Mutating a minibinder against V/A-type ATPase subunit F

The target is V/A-type H+-transporting ATPase subunit F from Marimonas.

Target sequence: MQEILFIGDEVTAAGFRLAGVDTRVAAPGEAAELVTAEMPQRRVILLTTELGQALPKAVMDRLQQSAEPVVVFLPDLPGRAGALDLEARVRRELGIEGDG

Starting binder sequence: MSEEISERIKRIRERIREKMLEKFEDFFDFAIDKFAEYKDEDPEVREELEEHVKNSEPGKDLQEFFREMLEEVLEARKEEKDEKKKKKDE

Predicted starting complex, target first:
């Protein structure tokens, strides 16, 4: 379903990818460029609230006024289970997260 | 000349958000249970499991929701264009 793009954390993106949605994993500093580059190609962009809070005001205003794509901000999703899915790939990297 | 999005589009966004939270949680809970059962499997088995989850009832329900969402967005966008054309002609 290429018309829909999810941008957010790896855990949530994995869930959307399994549902057939295109996804991009992005850190807060990367979100503005990704969203802006994808807007002409998408009909719906799903963006986590965390990334939205990191957007420059001009970008946020543009997203909030966009009718194509329609931008939806998703609050904290239950992505704790991503530790399970990502455990197979990033368990030792999650240990790095625990060290921070 | 940035036009403010219509109230219809705003309502569609809110409905998408609400339903997404419900359907994604249901799907994610289902997927988690499946991956927890098979976390030690080979990559090939895991890929097959991913296809199974994607084609599961919760996975299909979420995909159908996305399809319906796209149709609703397209219809709302078409109405907004028609409304703007009428106002231009005034």
């Amino acid at each position: 379903m290429q018309e829909i793009l999810f941008i957010g954390d790896e855990v949530t993106a994995a869930g959307f990818r399994l549902a057939g949605v295109d996804t991009r994993v992005a850190a807060p500093g990367e979100a503005a460029e990704l969203v802006t580059a994808e807007m002409p190609q998408r009909r719906v962009i799903l963006l986590t609230t965390e990334l939205g809070q990191a957007l420059p005001k001009a970008v946020m205003d543009r997203l909030q006024q966009s009718a194509e794509p329609v931008v939806v901000f998703l609050p904290d999703l239950p992505g704790r289970a991503g530790a399970l899915d990502l455990e197979a790939r990033v368990r030792r990297e999650l240990g790095i997260e625990g060290d921070g | 000349m940035s036009e403010e999005i219509s109230e219809r589009i705003k309502r569609i966004r809110e409905r998408i958000r609400e339903k997404m939270l419900e359907k994604f949680e249901d799907f994610f809970d289902f997927a988690i249970d499946k991956f927890a059962e098979y976390k030690d499997e080979d990559p090939e088995v895991r890929e097959e499991l991913e296809e199974h989850v994607k084609n599961s009832e919760p996975g299909k329900d979420l995909q159908e929701f996305f399809r319906e969402m796209l149709e609703e967005v397209l219809e709302a966008r078409k109405e907004e264009k028609d409304e703007k054309k009428k106002k231009k002609d005034e």

Every structure and binding outcome here is computed, and none is measured.

1. The first variant changes Leu70 to Tyr in the binder's third helix, and predicted affinity falls relative to the starting design. Leu70 lies against Met1, Glu3 and Ile4 at the target's N-terminus, whereas the tyrosine variant cannot be placed reliably. A rigid ring with a polar tip may fit poorly where a compact aliphatic side chain sits. The starting design remains the incumbent, the best design so far.

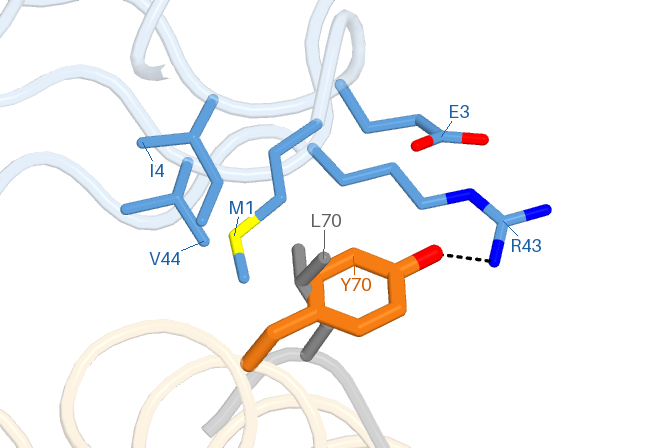
Leu70 to Tyr beside target Met1, Glu3 and Ile4, with the old side chain gray, the new one orange and target residues blue. Here and below, any dashes link polar atoms that lie close in one sampled model; the text follows the consensus of the predictions, so the two can differ.

2. Combining Phe66 to Met with Leu70 to Tyr is predicted to impair binding greatly. Phe66, one helical turn from Leu70, covers the target's hydrophobic Met1, Ile4, Phe16 and Val21. The variant has no dependable bound structure. Its decline exceeds that of the tyrosine alone, which suggests that methionine adds to the damage in this pairing.

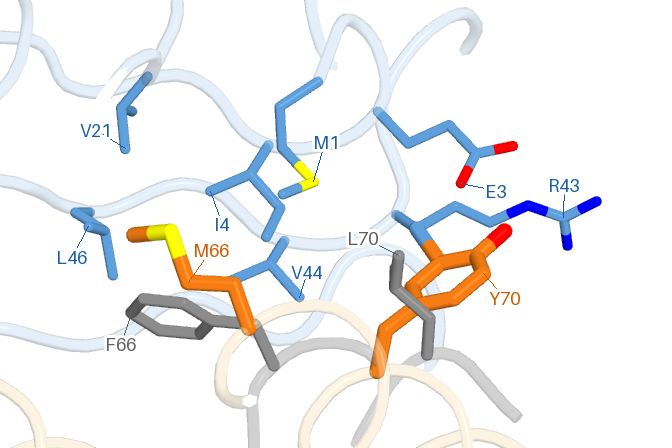
Phe66 to Met and Leu70 to Tyr near target Met1, Ile4, Val21 and Leu46.

3. With Phe27 to Ala in the first helix, the binder is less likely to bind, by the model. The phenylalanine rests on Leu18 and Ala19 of a target helix. Alanine offers only a methyl group to that nonpolar surface, so lost coverage is a plausible cause, although the variant's placement is uncertain.

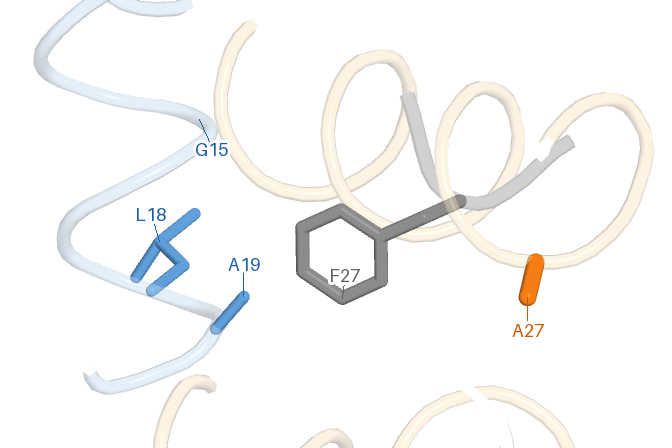
Phe27 to Ala, laid onto the earlier design's pose, beside target Gly15, Leu18 and Ala19.

4. This variant pairs Ile32 to Leu with Leu70 to Pro, and predicted affinity drops. Ile32 has no consistent target contact in the incumbent, while Leu70 meets the target's N-terminal residues. Proline lacks the backbone amide hydrogen that a helix needs, making it the likelier culprit. However, neither mutation is tested alone, and the model settles on no clear complex.

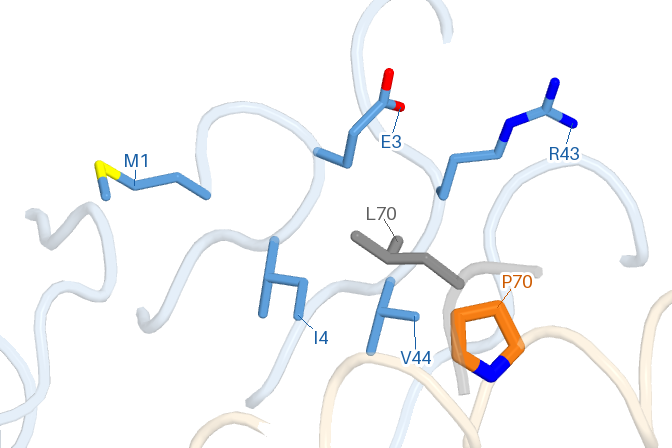
Leu70 to Pro near target Met1, Glu3 and Ile4.

5. Arg13 to Met together with Arg77 to Leu is predicted to impair binding. In the incumbent, Arg13 in the first helix hydrogen-bonds to the backbone of target Gln64 and touches Val70. Arg77 in the third helix lies against target Ala67 and forms a salt bridge with Glu68. Neither replacement side chain can supply those polar bonds, which may explain the result, but their shares cannot be separated and the docking is unreliable.

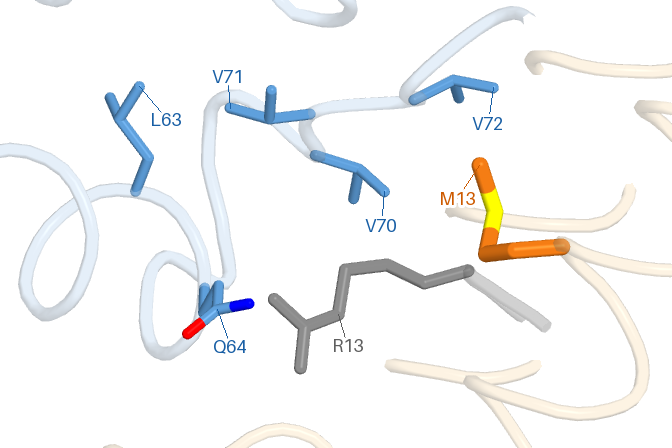
Arg13 to Met near target Leu63, Gln64 and Val70.

6. Changing Phe27 to Val lowers predicted affinity. Valine is larger than alanine but probably still too short to replace the ring over target Leu18 and Ala19, and the variant has no trustworthy placement. The two substitutions together suggest that this position needs size as well as nonpolar character.

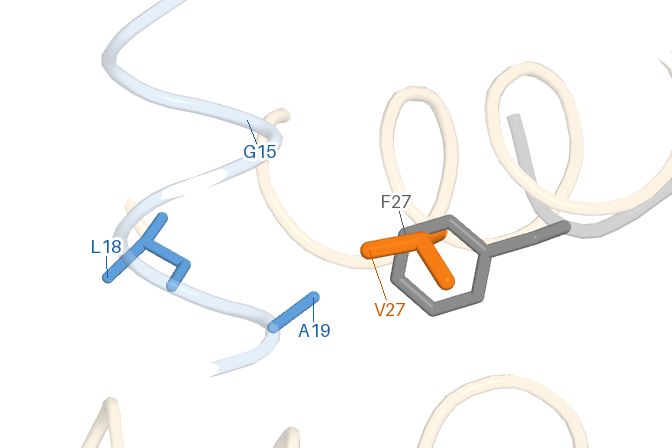
Phe27 to Val beside target Gly15, Leu18 and Ala19.

7. A variant carrying Phe24 to Leu and Arg46 to Ile leaves predicted affinity about the same. Phe24, in the first helix, spans target Thr12, Gly15, Phe16 and Leu77, of which leucine keeps only Phe16 and Leu77. The binder's Phe28 now reaches Thr12, perhaps covering for the smaller neighbor. In the second helix, Ile46 touches target Arg89, where the arginine had no regular partner. The incumbent stays.

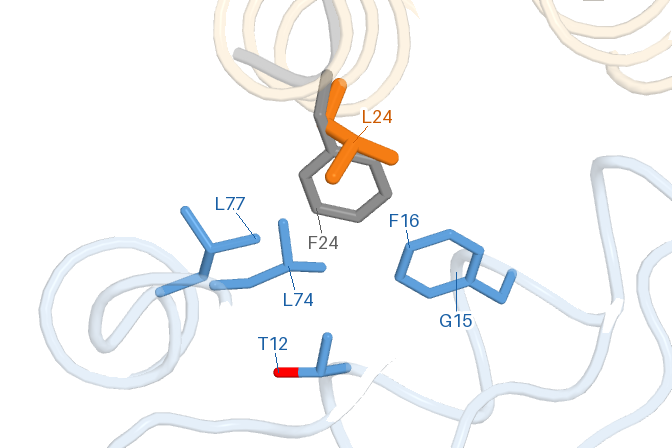
Phe24 to Leu among target Thr12, Gly15, Phe16 and Leu77.

8. When Arg17 to Met accompanies Phe24 to Leu, the binder is about as likely to bind as the incumbent, by the model. Met17 keeps the arginine's contact with target Pro75 and adds Leu74, a suitable partner for a nonpolar chain. Leu24 again gives up target Thr12 and Gly15, while the binder's Phe28 picks up Thr12 and Leu77, and its Arg13 settles against Gln64. Gains and losses seem to balance, and neither mutation is kept.

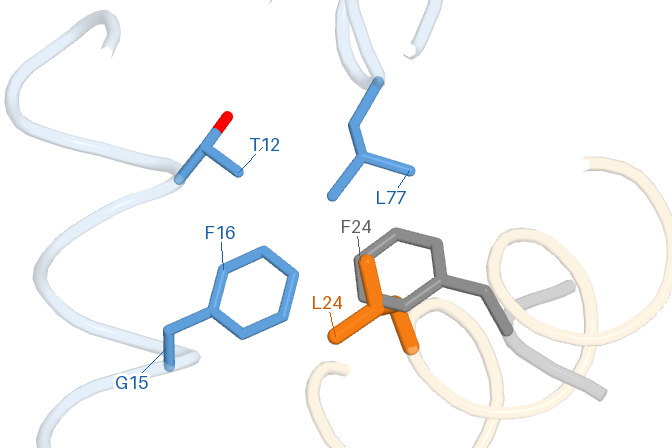
Phe24 to Leu with target Thr12, Gly15, Phe16 and Leu77.

9. Phe28 to Val, in the first helix, is predicted to improve binding. The ring lay on target Val11 and Gly15, whereas valine only grazes Gly15 and Val90, so the benefit probably arises elsewhere. The binder's Ile32 now meets target Glu93, Asp29 forms a salt bridge with Arg89, and Arg17 hydrogen-bonds to the backbone of Phe73. Binder Leu21 loses target Leu77, and Leu62 loses Ala19. Removing bulk may let the target's C-terminal helix lie closer to the binder. This variant becomes the incumbent.

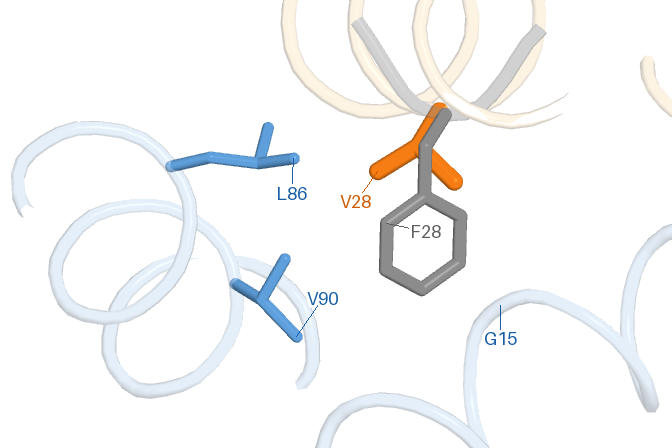
Phe28 to Val, with the old binder laid onto the new pose, near target Gly15, Leu86 and Val90.

10. Adding Lys54 to Met and Leu70 to Tyr makes predicted affinity fall steeply. In the new incumbent, Lys54 in the second helix touches target Ala19, and Leu70 sits on Glu3 and Ile4. Where the variant would bind is unclear. Tyrosine was already unfavorable alone, so this result says little about the methionine.

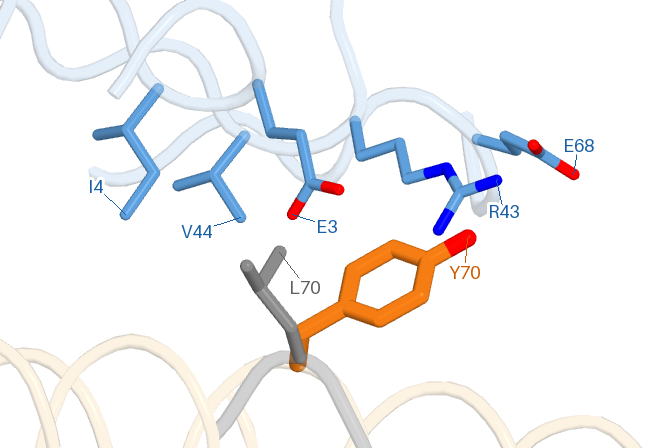
Leu70 to Tyr near target Glu3, Ile4, Arg43 and Val44.

11. Made alone on the incumbent, Phe24 to Leu leaves the binder far less likely to bind, by the model. Phe24 still spans target Thr12, Gly15, Phe16 and Leu77, and without it no convincing complex emerges. In variants 7 and 8, Phe28 was present to take over the Thr12 contact. With valine there, the ring at 24 may have become indispensable, though the companion mutations in those variants could also have masked a cost.

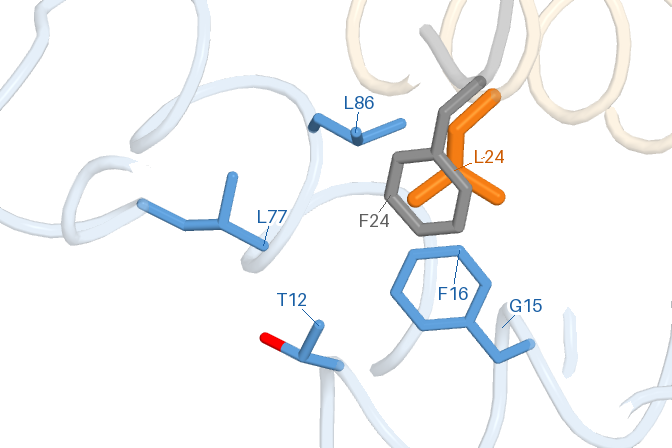
Phe24 to Leu near target Thr12, Gly15, Phe16, Leu77 and Leu86.

12. The pair Gln63 to Lys and Leu70 to Tyr is predicted to impair binding severely. Both positions in the third helix face the target's N-terminus, with Gln63 on Met1 and Leu70 on Glu3 and Ile4. The variant's binding mode is unresolved, and any effect of the added positive charge cannot be distinguished from that of the tyrosine.

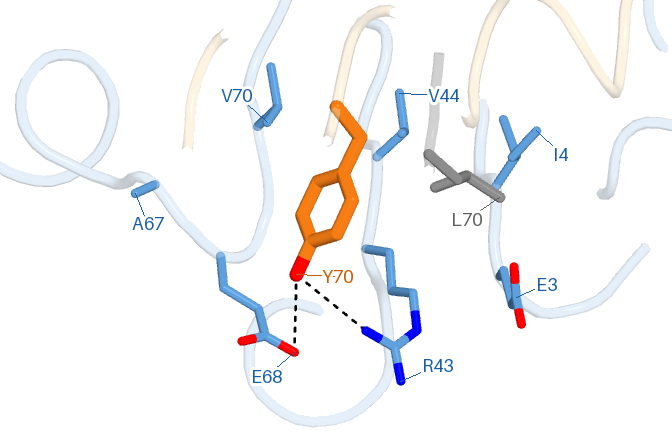
Leu70 to Tyr with target Glu3, Ile4, Arg43, Val44 and Glu68.

13. With Ile32 to Gln and Leu70 to Tyr, predicted affinity falls sharply. In the incumbent, Ile32 nestles against Arg89, Val90 and Glu93 on the target's C-terminal helix. A polar amide may suit Val90 and the carbon stems of those charged residues less well. That remains a guess, because Tyr70 is also present and the model cannot position the variant with confidence.

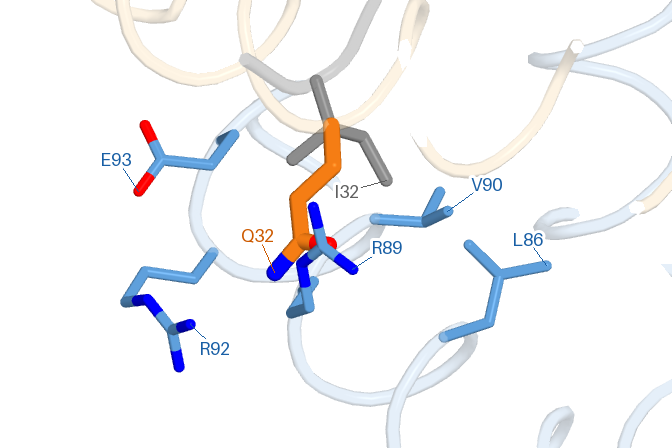
Ile32 to Gln, laid onto the earlier design's pose, beside target Arg89, Val90 and Glu93.

14. Introducing Phe66 to Leu and Lys81 to Leu in the third helix raises predicted affinity. Phe66 reached target Met1, Ile4, Phe16, Val21 and Leu46, and leucine retains only Met1. Leu81 gains a nonpolar contact with target Ala67, where lysine had no steady partner. Along the same helix, Arg67 meets target Met1, Leu74 meets Glu68, and Arg77 hydrogen-bonds to the backbone of Leu63. In the first helix, Arg13 lets go of target Gln64 and Val70, and Ile16 of Val72. The third helix may be seated better overall, but neither mutation can take the credit alone. Both enter the incumbent.

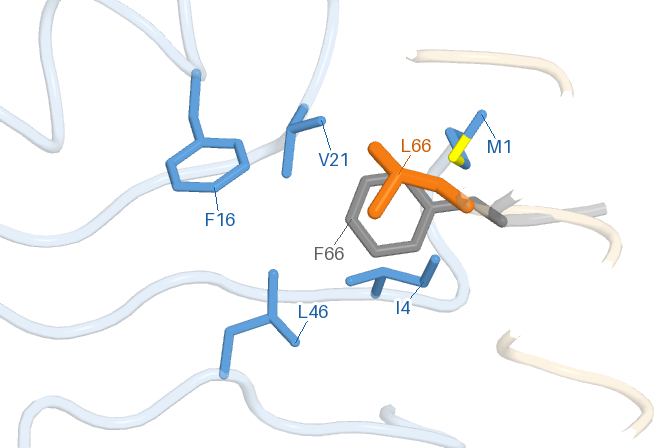
Phe66 to Leu near target Met1, Ile4, Phe16, Val21 and Leu46.

15. Met20 to Gln combined with Leu81 to Arg is predicted to weaken binding greatly. Met20, in the first helix, lies on the target's strand residues Leu46 and Leu74, and Leu81 lies on Ala67. Both mutations bring polar groups to nonpolar contacts, and burying an amide against leucines is probably costly. No reliable structure shows which matters more.

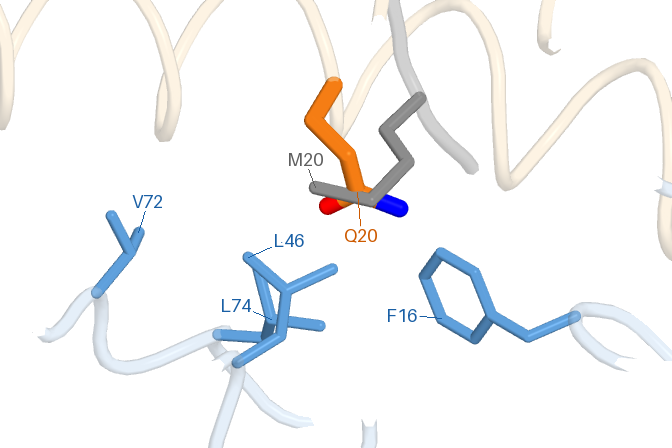
Met20 to Gln among target Phe16, Leu46, Val72 and Leu74.

16. A binder with Leu21 to Phe and Phe24 to Val is much less likely to bind, by the model. Leu21 touches target Pro75 in the incumbent, and Phe24 covers Thr12, Gly15 and Phe16. The variant's placement is doubtful, but the decline agrees with variant 11, where shrinking residue 24 beside Val28 was also costly. A new ring one turn away does not appear to compensate.

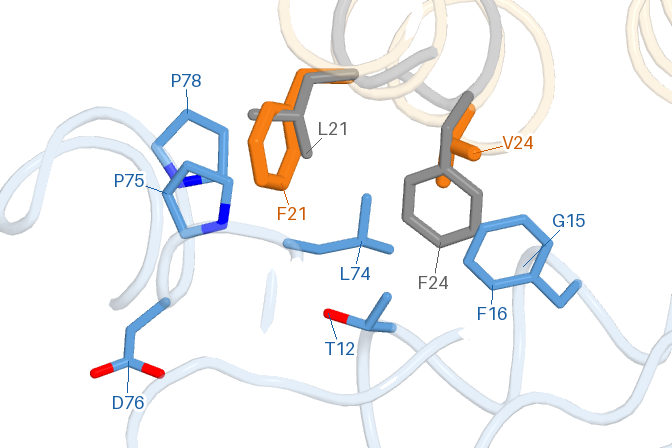
Leu21 to Phe and Phe24 to Val near target Thr12, Gly15, Phe16 and Pro75.

17. The first helix takes Glu25 to Arg and Asp29 to Ser, and predicted affinity rises. Glu25 had no lasting contact in the incumbent, whereas the longer arginine reaches target Ala81. Ser29 gives up the salt bridge to target Arg89 and only brushes Leu86. Binder Met20 gains target Phe16, Leu21 gains Ala81, and Met69 trades Val44 for Leu46, while Ala36 loses Glu93. Better packing may outweigh the lost charge pair, though the two mutations are not tested separately. Both are carried forward.

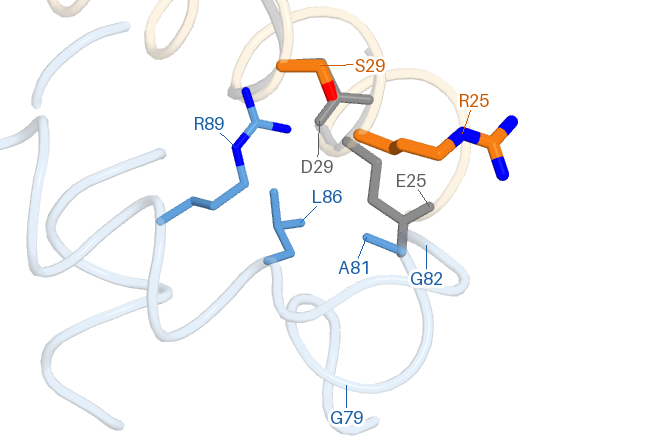
Glu25 to Arg and Asp29 to Ser near target Ala81, Leu86 and Arg89.

18. Leu74 to Met in the third helix leaves predicted affinity essentially unchanged. Methionine keeps the leucine's contacts with target Arg43 and Glu68 and also reaches Val70. The site seems to accept either nonpolar chain, and the extra contact brings no clear benefit. The incumbent keeps its leucine.

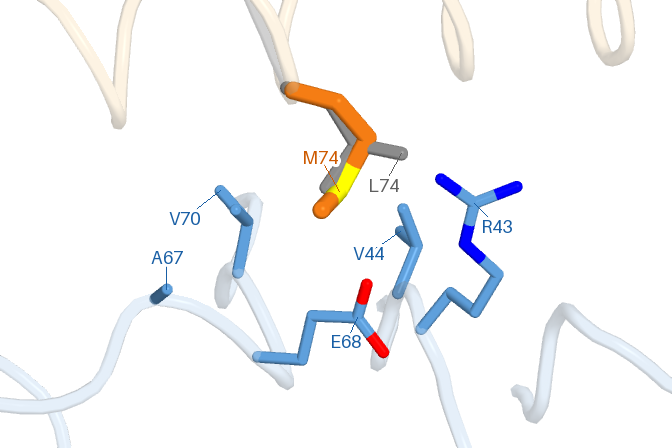
Leu74 to Met near target Arg43, Glu68 and Val70.

The best design overall is variant 17, which carries Glu25 to Arg, Phe28 to Val, Asp29 to Ser, Phe66 to Leu and Lys81 to Leu. Its interface is modelled with confidence, and it is predicted to bind far better than the starting design.

Final binder sequence: MSEEISERIKRIRERIREKMLEKFRDFVSFAIDKFAEYKDEDPEVREELEEHVKNSEPGKDLQEFLREMLEEVLEARKEELDEKKKKKDE

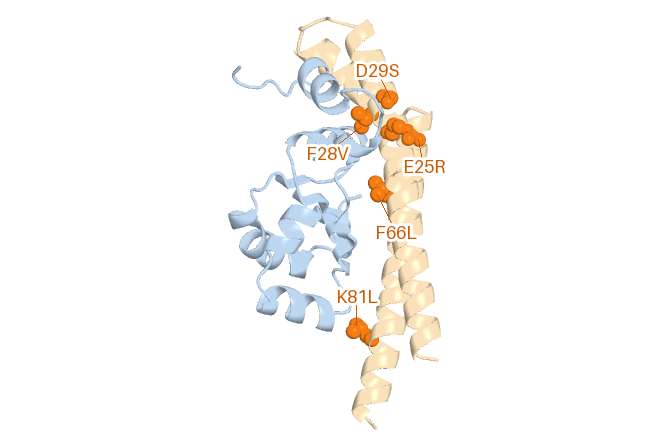
The final complex, with the target pale blue, the binder pale orange and side chains that differ from the start as orange spheres.

Against this target, the predictions favor a largely nonpolar interface carried by the binder's first and third helices. In the first, they favor phenylalanine at 24 over target Thr12, Gly15, Phe16 and Leu77, and another at 27 over Leu18 and Ala19, with the smaller valine at 28. The best design also keeps Met20 on target Phe16, Leu46 and Leu74, and Ile32 against the C-terminal helix. Arginine at 25, reaching target Ala81, is favored together with serine at 29.

In the third helix, the predictions favor leucine at 70 against target Glu3, Ile4 and Val44. Leucines at 66 and 81 are favored as a pair, meeting target Met1 and Phe16 at one end and Ala67 at the other, and position 74 accepts leucine or methionine. Polar bonds supplement this packing in the final model, including binder Arg77 to the backbone of target Leu63 and Ser66, and binder Asp33 to target Arg89.

The predictions disfavor tyrosine at 70, smaller side chains at 27, and shrinking 24 once 28 is valine. Proline at 70, polar residues at 20, 32 or 81, and losing the arginines at 13 and 77 also look risky, although those changes appear only in paired mutations.